Side chain swaps in a minibinder against an iron-sulfur protein

How can a small helical protein grip a surface made mostly of loops, where exposed aromatic and aliphatic side chains lie among polar backbone groups? Covering the greasy parts is favorable, but any polar group taken out of water needs a new partner. That is the problem posed by this site on a 2Fe-2S cluster-containing protein from Gammaproteobacteria.

The target sequence: MKIHLIQRQITLDFDNQTSLLNFLEQHQIHHEYQCRSGYCGSCRVKIKKGKVSYADAPLAFIQPDEILLCCCRVESDLEIEL

The starting binder, 69 residues long: GLPKEYYTRRPLRAFYLNQLRGMKAGEAKEALARMKKMRRMLKRAGVDKDLMKDFDRYLKEFLRLVRQQ

Predicted complex (target, then binder):
């Protein structure tokens, strides 16, 4: 699946073998986080397009155009406001 | 649930602040439910009693603020 980072103007290939947060860190893209587990909301980011799922509904409140980088599973190509 | 080492003061404070945002946005009933769910998760994980006391202070303060709305 393609992950497009809008502000950086780059596209990466992602396969859900690690969290999106870990994947971005491996590509030297450091986003804030605290719990890495979906409850605190610190890793939220806005998306323009795409779908994700969560194994367990996150406890953090997020808006419809937001995802949690630490715990989402990517279900389509994404356009992320990063 | 998560192992107890995943629950520390900083991310639990962020969780509490996120629930306050939910309450102020009109989701007080759901935010209270999530606060209670977090308490159950902390108890199940066996977190130390000082951390549970800190969380129970957040929950008490949350209830006070809900009553003010």
């Amino acid at each position: 699946m393609k992950i497009h980072l809008i502000q950086r103007q780059i596209t990466l290939d992602f396969d859900n073998q690690t969290s999106l947060l870990n994947f971005l860190e491996q590509h030297q893209i450091h986003h804030e986080y605290q719990c890495r587990s979906g409850y605190c909301g610190s890793c939220r980011v806005k998306i323009k397009k795409g779908k994700v799922s969560y194994a367990d509904a996150p406890l953090a409140f997020i808006q419809p155009d937001e995802i949690l980088l630490c715990c989402c599973r990517v279900e389509s190509d994404l356009e992320i406001e990063l | 649930g998560l192992p107890k080492e995943y629950y520390t003061r900083r991310p639990l404070r962020a969780f509490y602040l996120n629930q306050l945002r939910g309450m102020k946005a009109g989701e007080a009933k759901e935010a209270l439910a999530r606060m209670k769910k977090m308490r159950r998760m902390l108890k199940r994980a066996g977190v130390d009693k000082d951390l549970m006391k800190d969380f129970d202070r957040y929950l008490k303060e949350f209830l006070r603020l809900v009553r003010q709305q």

All structures and effects on binding here are computed, so treat them as plausible estimates rather than measurements. Each mutant carries one or more swaps in the binder, and is built from and compared with the running best, initially the starting design.

What does L12F/A31L/R34K do to binding strength? Predicted strength falls sharply. In the running best, binder Leu12 rests on target Tyr39, while Ala31 and Arg34 of binder helix 2 meet target Phe61. The arginine also hydrogen bonds to the backbone of target Leu59. The mutant cannot be placed reliably on the target. Crowding or loss of that bond could be responsible, but no single swap can be blamed.

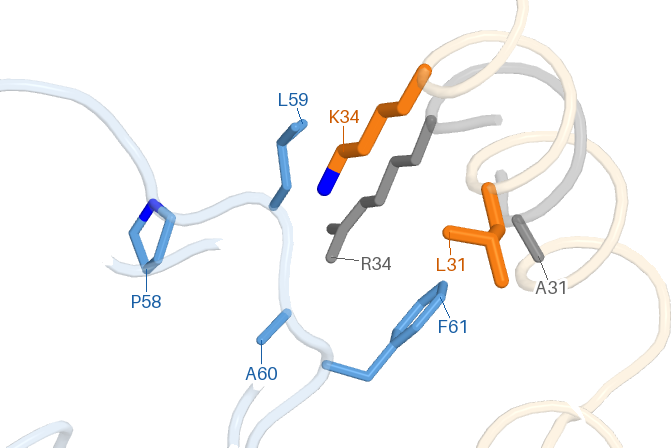
R34K and A31L laid onto the earlier design's pose, with old side chains gray, new ones orange, and target Pro58, Leu59, Ala60 and Phe61 blue. In every panel, a dashed line is a polar contact in that particular model; some don't hold up in repeat predictions, and the text doesn't count them.

Is G22V good or bad for binding? Very bad, by prediction. Gly22 in binder helix 1 only grazes target Phe61, and with valine no dependable binding mode emerges. Glycine's lack of a side chain may be what leaves room for the ring.

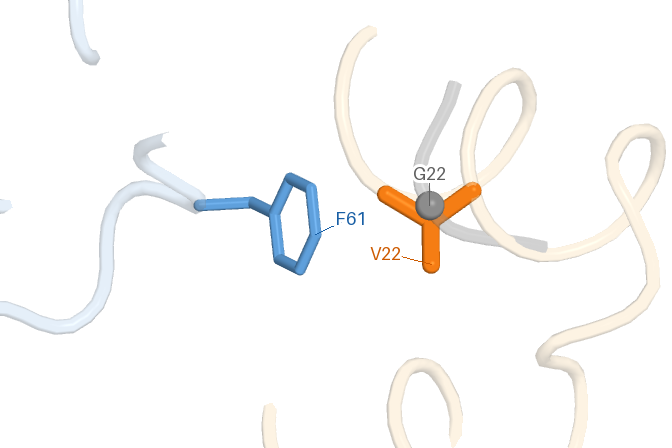
G22V beside target Phe61.

Could Y7F give the target a stronger partner than the running best? No, a roughly equivalent one is predicted, and the swap is not kept. Either ring at this binder loop position lies against target Tyr39, suggesting that the hydroxyl adds little. Binder Leu2 and Leu12 lose their target contacts at no evident cost.

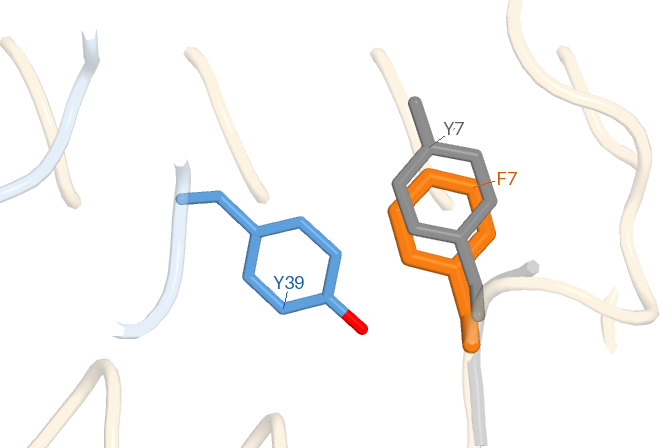
Y7F beside target Tyr39.

How does N18L affect binding strength? Computed strength drops steeply. Asn18 in binder helix 1 sits against target Ala60 and Phe61 and hydrogen bonds to the latter's backbone. Leucine is similar in size but its side chain cannot make that bond, which probably explains why no convincing complex forms.

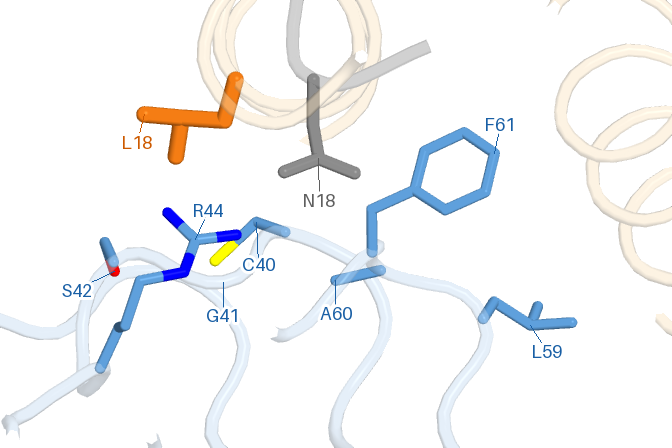
N18L with target residues including Cys40, Arg44, Ala60 and Phe61.

Good or bad for binding: A14M/Q19Y/R34V? Predicted to be very bad. Binder Ala14 skims target Gln34, Cys40 and Ser42, while binder Gln19 and Arg34 both hydrogen bond to the backbone of target Leu59. The mutant's placement is uncertain. It replaces both bonding side chains and adds bulk near the target, and any of these changes might hurt.

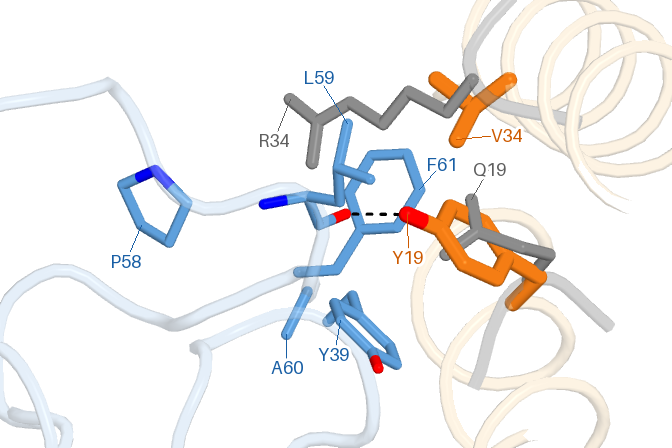
Q19Y and R34V with target Tyr39, Pro58, Leu59, Ala60 and Phe61.

Would Y6S make a stronger partner for the target? Yes, the prediction is a stronger one, and it becomes the running best. This binder loop residue hydrogen bonds to target Tyr39 through its own backbone, as tyrosine or as serine. The unchanged contact does not explain the gain.

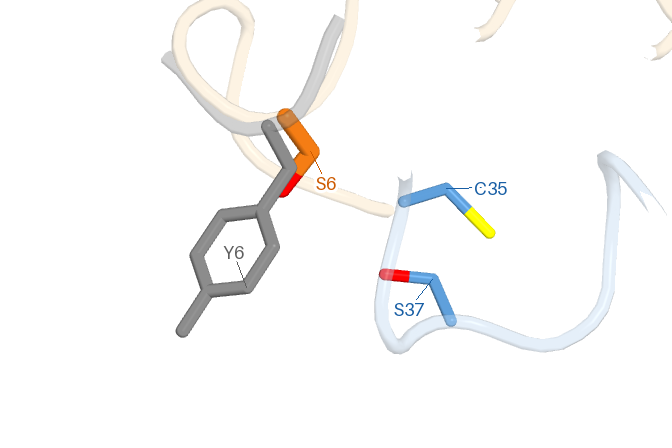
Y6S near target Cys35 and Ser37.

What is the impact of F15V on binding strength? A large predicted decrease. Phe15 in binder helix 1 spans target Tyr39 and Leu59, linking two separate stretches of loop. Valine is presumably too short to bridge them, and the mutant finds no well-defined position on the target.

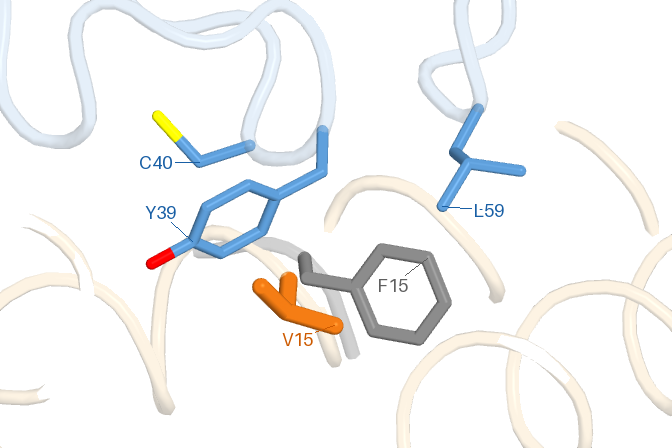
F15V with target Tyr39, Cys40 and Leu59.

Is F15I good or bad for binding? Very bad, as modelled. Isoleucine keeps target Tyr39 and picks up Cys40 but misses Leu59. Nearby contacts shift: binder Pro3 now meets target Arg36, for example, while binder Tyr7 leaves target Tyr39. Being hydrophobic seems insufficient here without the reach and flat face of the ring.

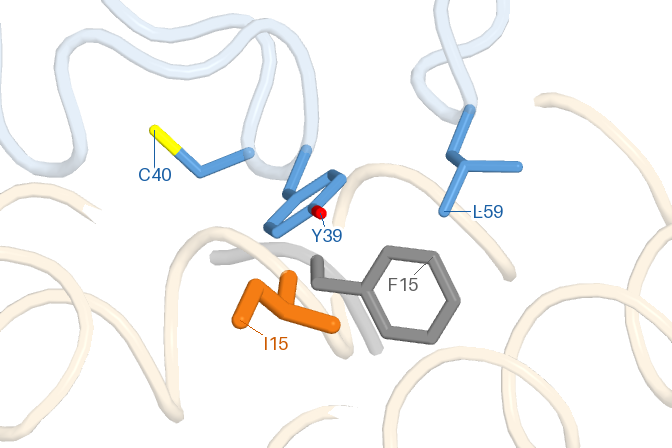
F15I with target Tyr39, Cys40 and Leu59.

Does R21Q/L63K offer the target a stronger partner? Yes, a stronger one is expected, and both swaps carry forward. Arg21 in binder helix 1 holds a positive charge near target Arg44, whereas the neutral glutamine makes no lasting contact. Position 63 in binder helix 3 has no persistent target contact before or after. Relief of repulsion is a likely explanation, though neither swap is tested alone.

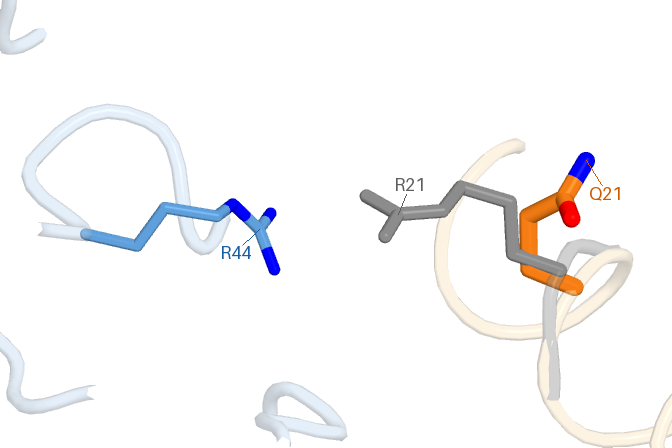
R21Q beside target Arg44.

What happens to binding strength with Y7V/P11V/K37V? It is predicted to fall greatly. Binder Val7 only brushes target Tyr39, where the tyrosine lay firmly. Binder Val11 keeps the proline's contacts with target Gln34, Cys35 and Tyr39 but loses Cys40, and binder Val37 meets target Leu59 as the lysine did. Despite new contacts elsewhere, binder Ser6 and Leu12 also release target Tyr39. A looser hold on that ring may be the combined cost.

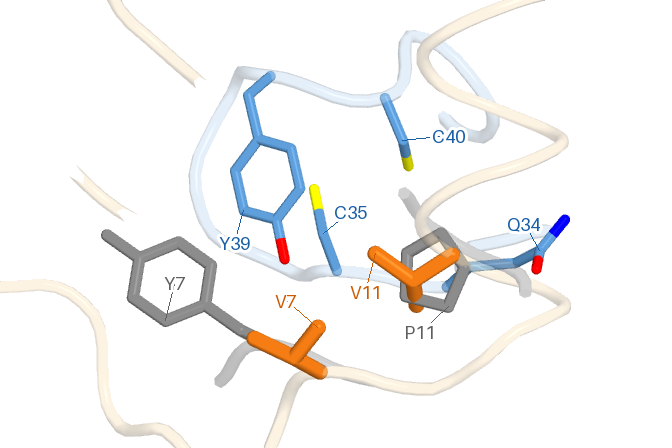
P11V and Y7V with target Gln34, Cys35, Tyr39 and Cys40.

Good or bad for binding: R10K? Bad, according to the prediction. Arginine and lysine at this spot in binder helix 1 are both positive, and both make only glancing contact with target Gln34. The contacts leave the loss unexplained.

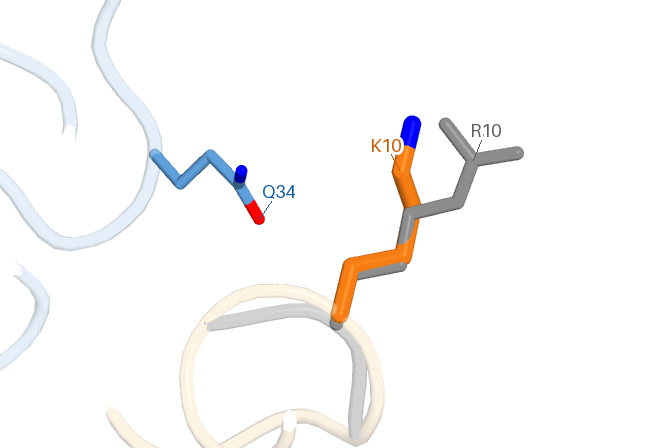
R10K beside target Gln34.

Could Q19V/E27P/R34F be a stronger partner than the running best? No, it is modelled as a far weaker one. Binder positions 19 and 34 both lose their hydrogen bonds to the backbone of target Leu59. Binder Val19 scarcely reaches target Phe61, and binder Pro27 gives up the glutamate's contact with that ring. The binder's new Phe34 does cover target Leu59, Ala60 and Phe61, but binder Phe15 and Asn18 shift away from this loop and bond elsewhere. Added hydrophobic contact apparently cannot make up for the combined losses.

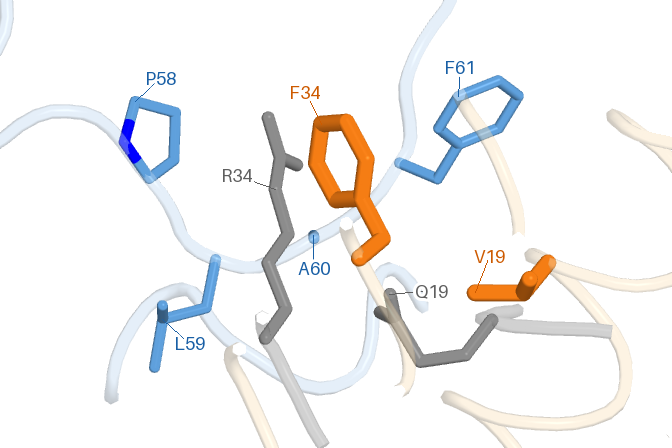
R34F and Q19V with target Pro58, Leu59, Ala60 and Phe61.

How does L12M change binding strength? Predicted strength decreases. Leu12 in binder helix 1 presses against target Tyr39, which methionine merely skims. The branched, less flexible leucine probably fits the ring better.

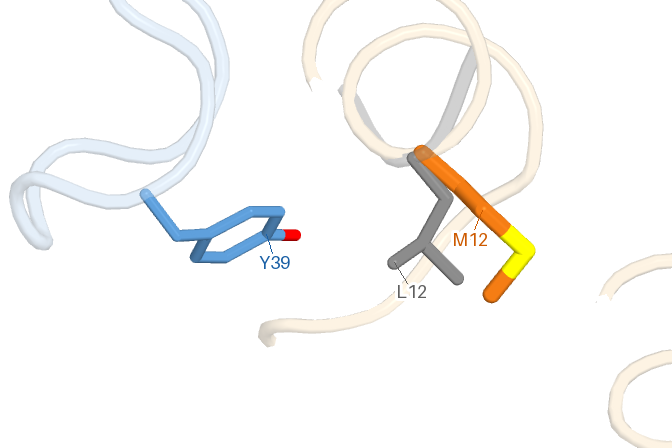
L12M beside target Tyr39.

Is F15V good or bad for binding now that the running best carries R21Q/L63K? Again very bad in the prediction, with no trustworthy placement. The improved background does not compensate, presumably because valine still cannot replace the bridge that binder Phe15 makes between target Tyr39 and Leu59.

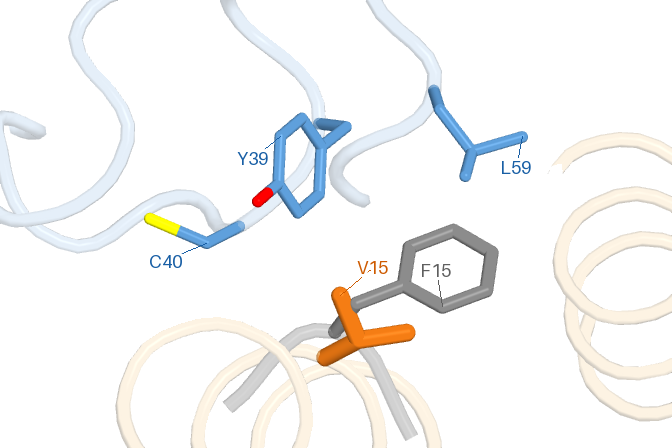
F15V amid target Tyr39, Cys40 and Leu59.

Would L20K give the target a stronger partner? Yes, a stronger one is computed, and it becomes the running best. Neither side chain at this position in binder helix 1 steadily touches the target. Nearby, binder Gln21 gains a hydrogen bond to target Arg44, and binder Gln21 and Ala25 replace Gln19 and Glu30 against target Phe61. Binder Pro11 loses target Cys40. The benefit looks indirect, perhaps because lysine suits a water-facing position better than leucine.

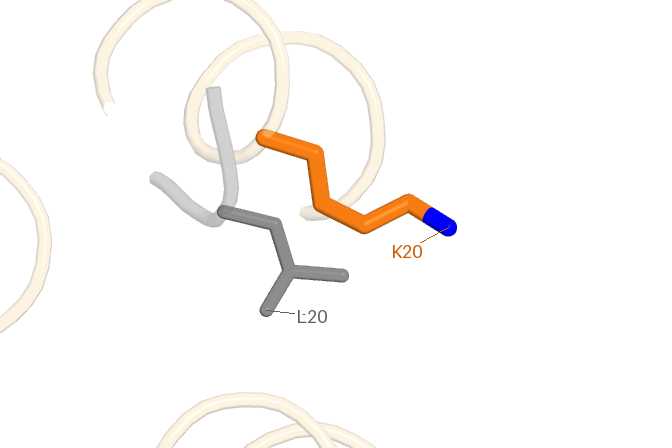
L20K, with no target residue near enough to be drawn.

What does S6Y/P11A/E27Y do to binding strength? Predicted strength increases, and all three swaps carry forward. Binder Tyr6 keeps the backbone hydrogen bond to target Tyr39, and binder Ala11 keeps the proline's contacts with target Gln34, Cys35 and Tyr39. Tyr27, in a binder loop, takes the glutamate's place against target Phe61. Binder Gln19, Glu30 and Ala31 close around that ring, while binder Gln21 and Ala25 lose their recent contacts. Aromatic packing and alanine's preference for helices may both help, but their shares cannot be separated, and serine did better when position 6 was changed alone.

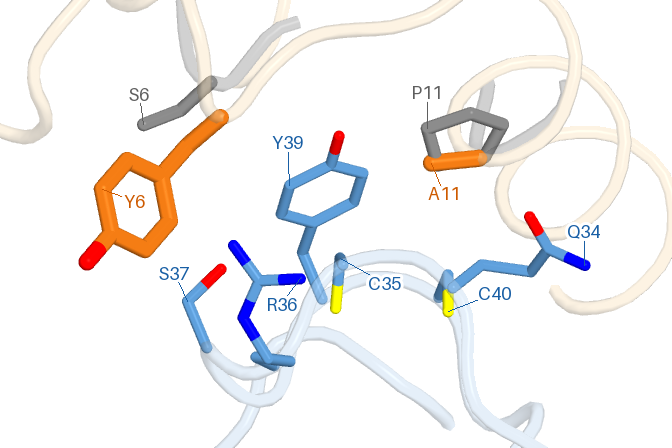
P11A and S6Y with target residues including Gln34, Cys35, Tyr39 and Cys40.

Good or bad for binding: Q19Y? Very bad, as computed. Gln19 in binder helix 1 touches target Phe61 and hydrogen bonds to the backbone of target Leu59. With tyrosine, no reliable complex is found. This swap is thus damaging even alone, probably because a bulky ring cannot reproduce the amide's bonding geometry.

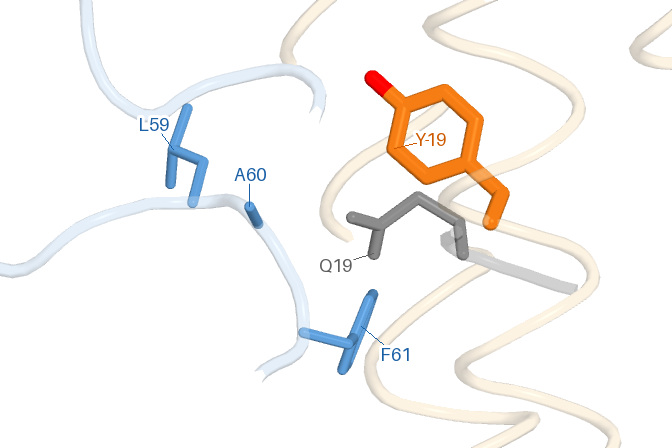
Q19Y with target Leu59, Ala60 and Phe61.

The best design overall differs from the start by P11A/L20K/R21Q/E27Y/L63K, with position 6 back at tyrosine. It is predicted to bind far better than the start, and its interface is modelled with confidence.

Its sequence: GLPKEYYTRRALRAFYLNQKQGMKAGYAKEALARMKKMRRMLKRAGVDKDLMKDFDRYLKEFKRLVRQQ

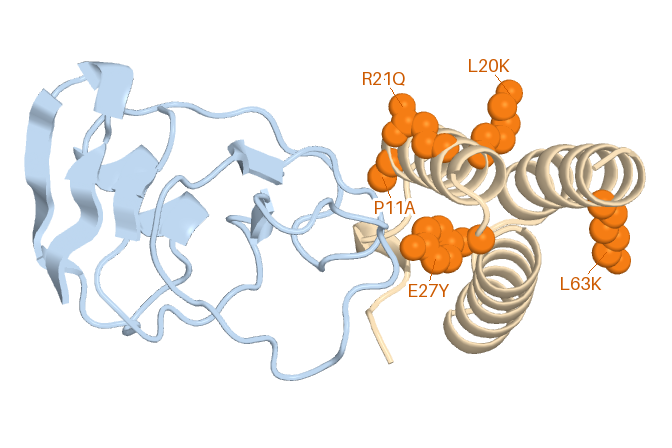
The whole final complex, with the target pale blue, the binder pale orange and side chains that differ from the start as orange spheres.

The predictions favor a binder that covers target Tyr39, Leu59 and Phe61 while satisfying the neighboring backbone. On the binder, that means phenylalanine at 15 to bridge the loops, leucine at 12, and probably an aromatic ring at 7. It also means Asn18 and Gln19 for hydrogen bonds to the target backbone, supported by binder Arg34, although that arginine is only ever replaced alongside other swaps. Around target Phe61, the favored binder has glycine at 22, alanine at 31 and tyrosine at 27, with only the glycine tested separately.

At the binder's edges, the predictions prefer arginine to lysine at 10, lysine to leucine at 20, and probably a neutral residue at 21, near target Arg44. They argue against putting a smaller, branched side chain at 15, adding bulk at 22, or trading the amides at 18 and 19 for more hydrophobic groups.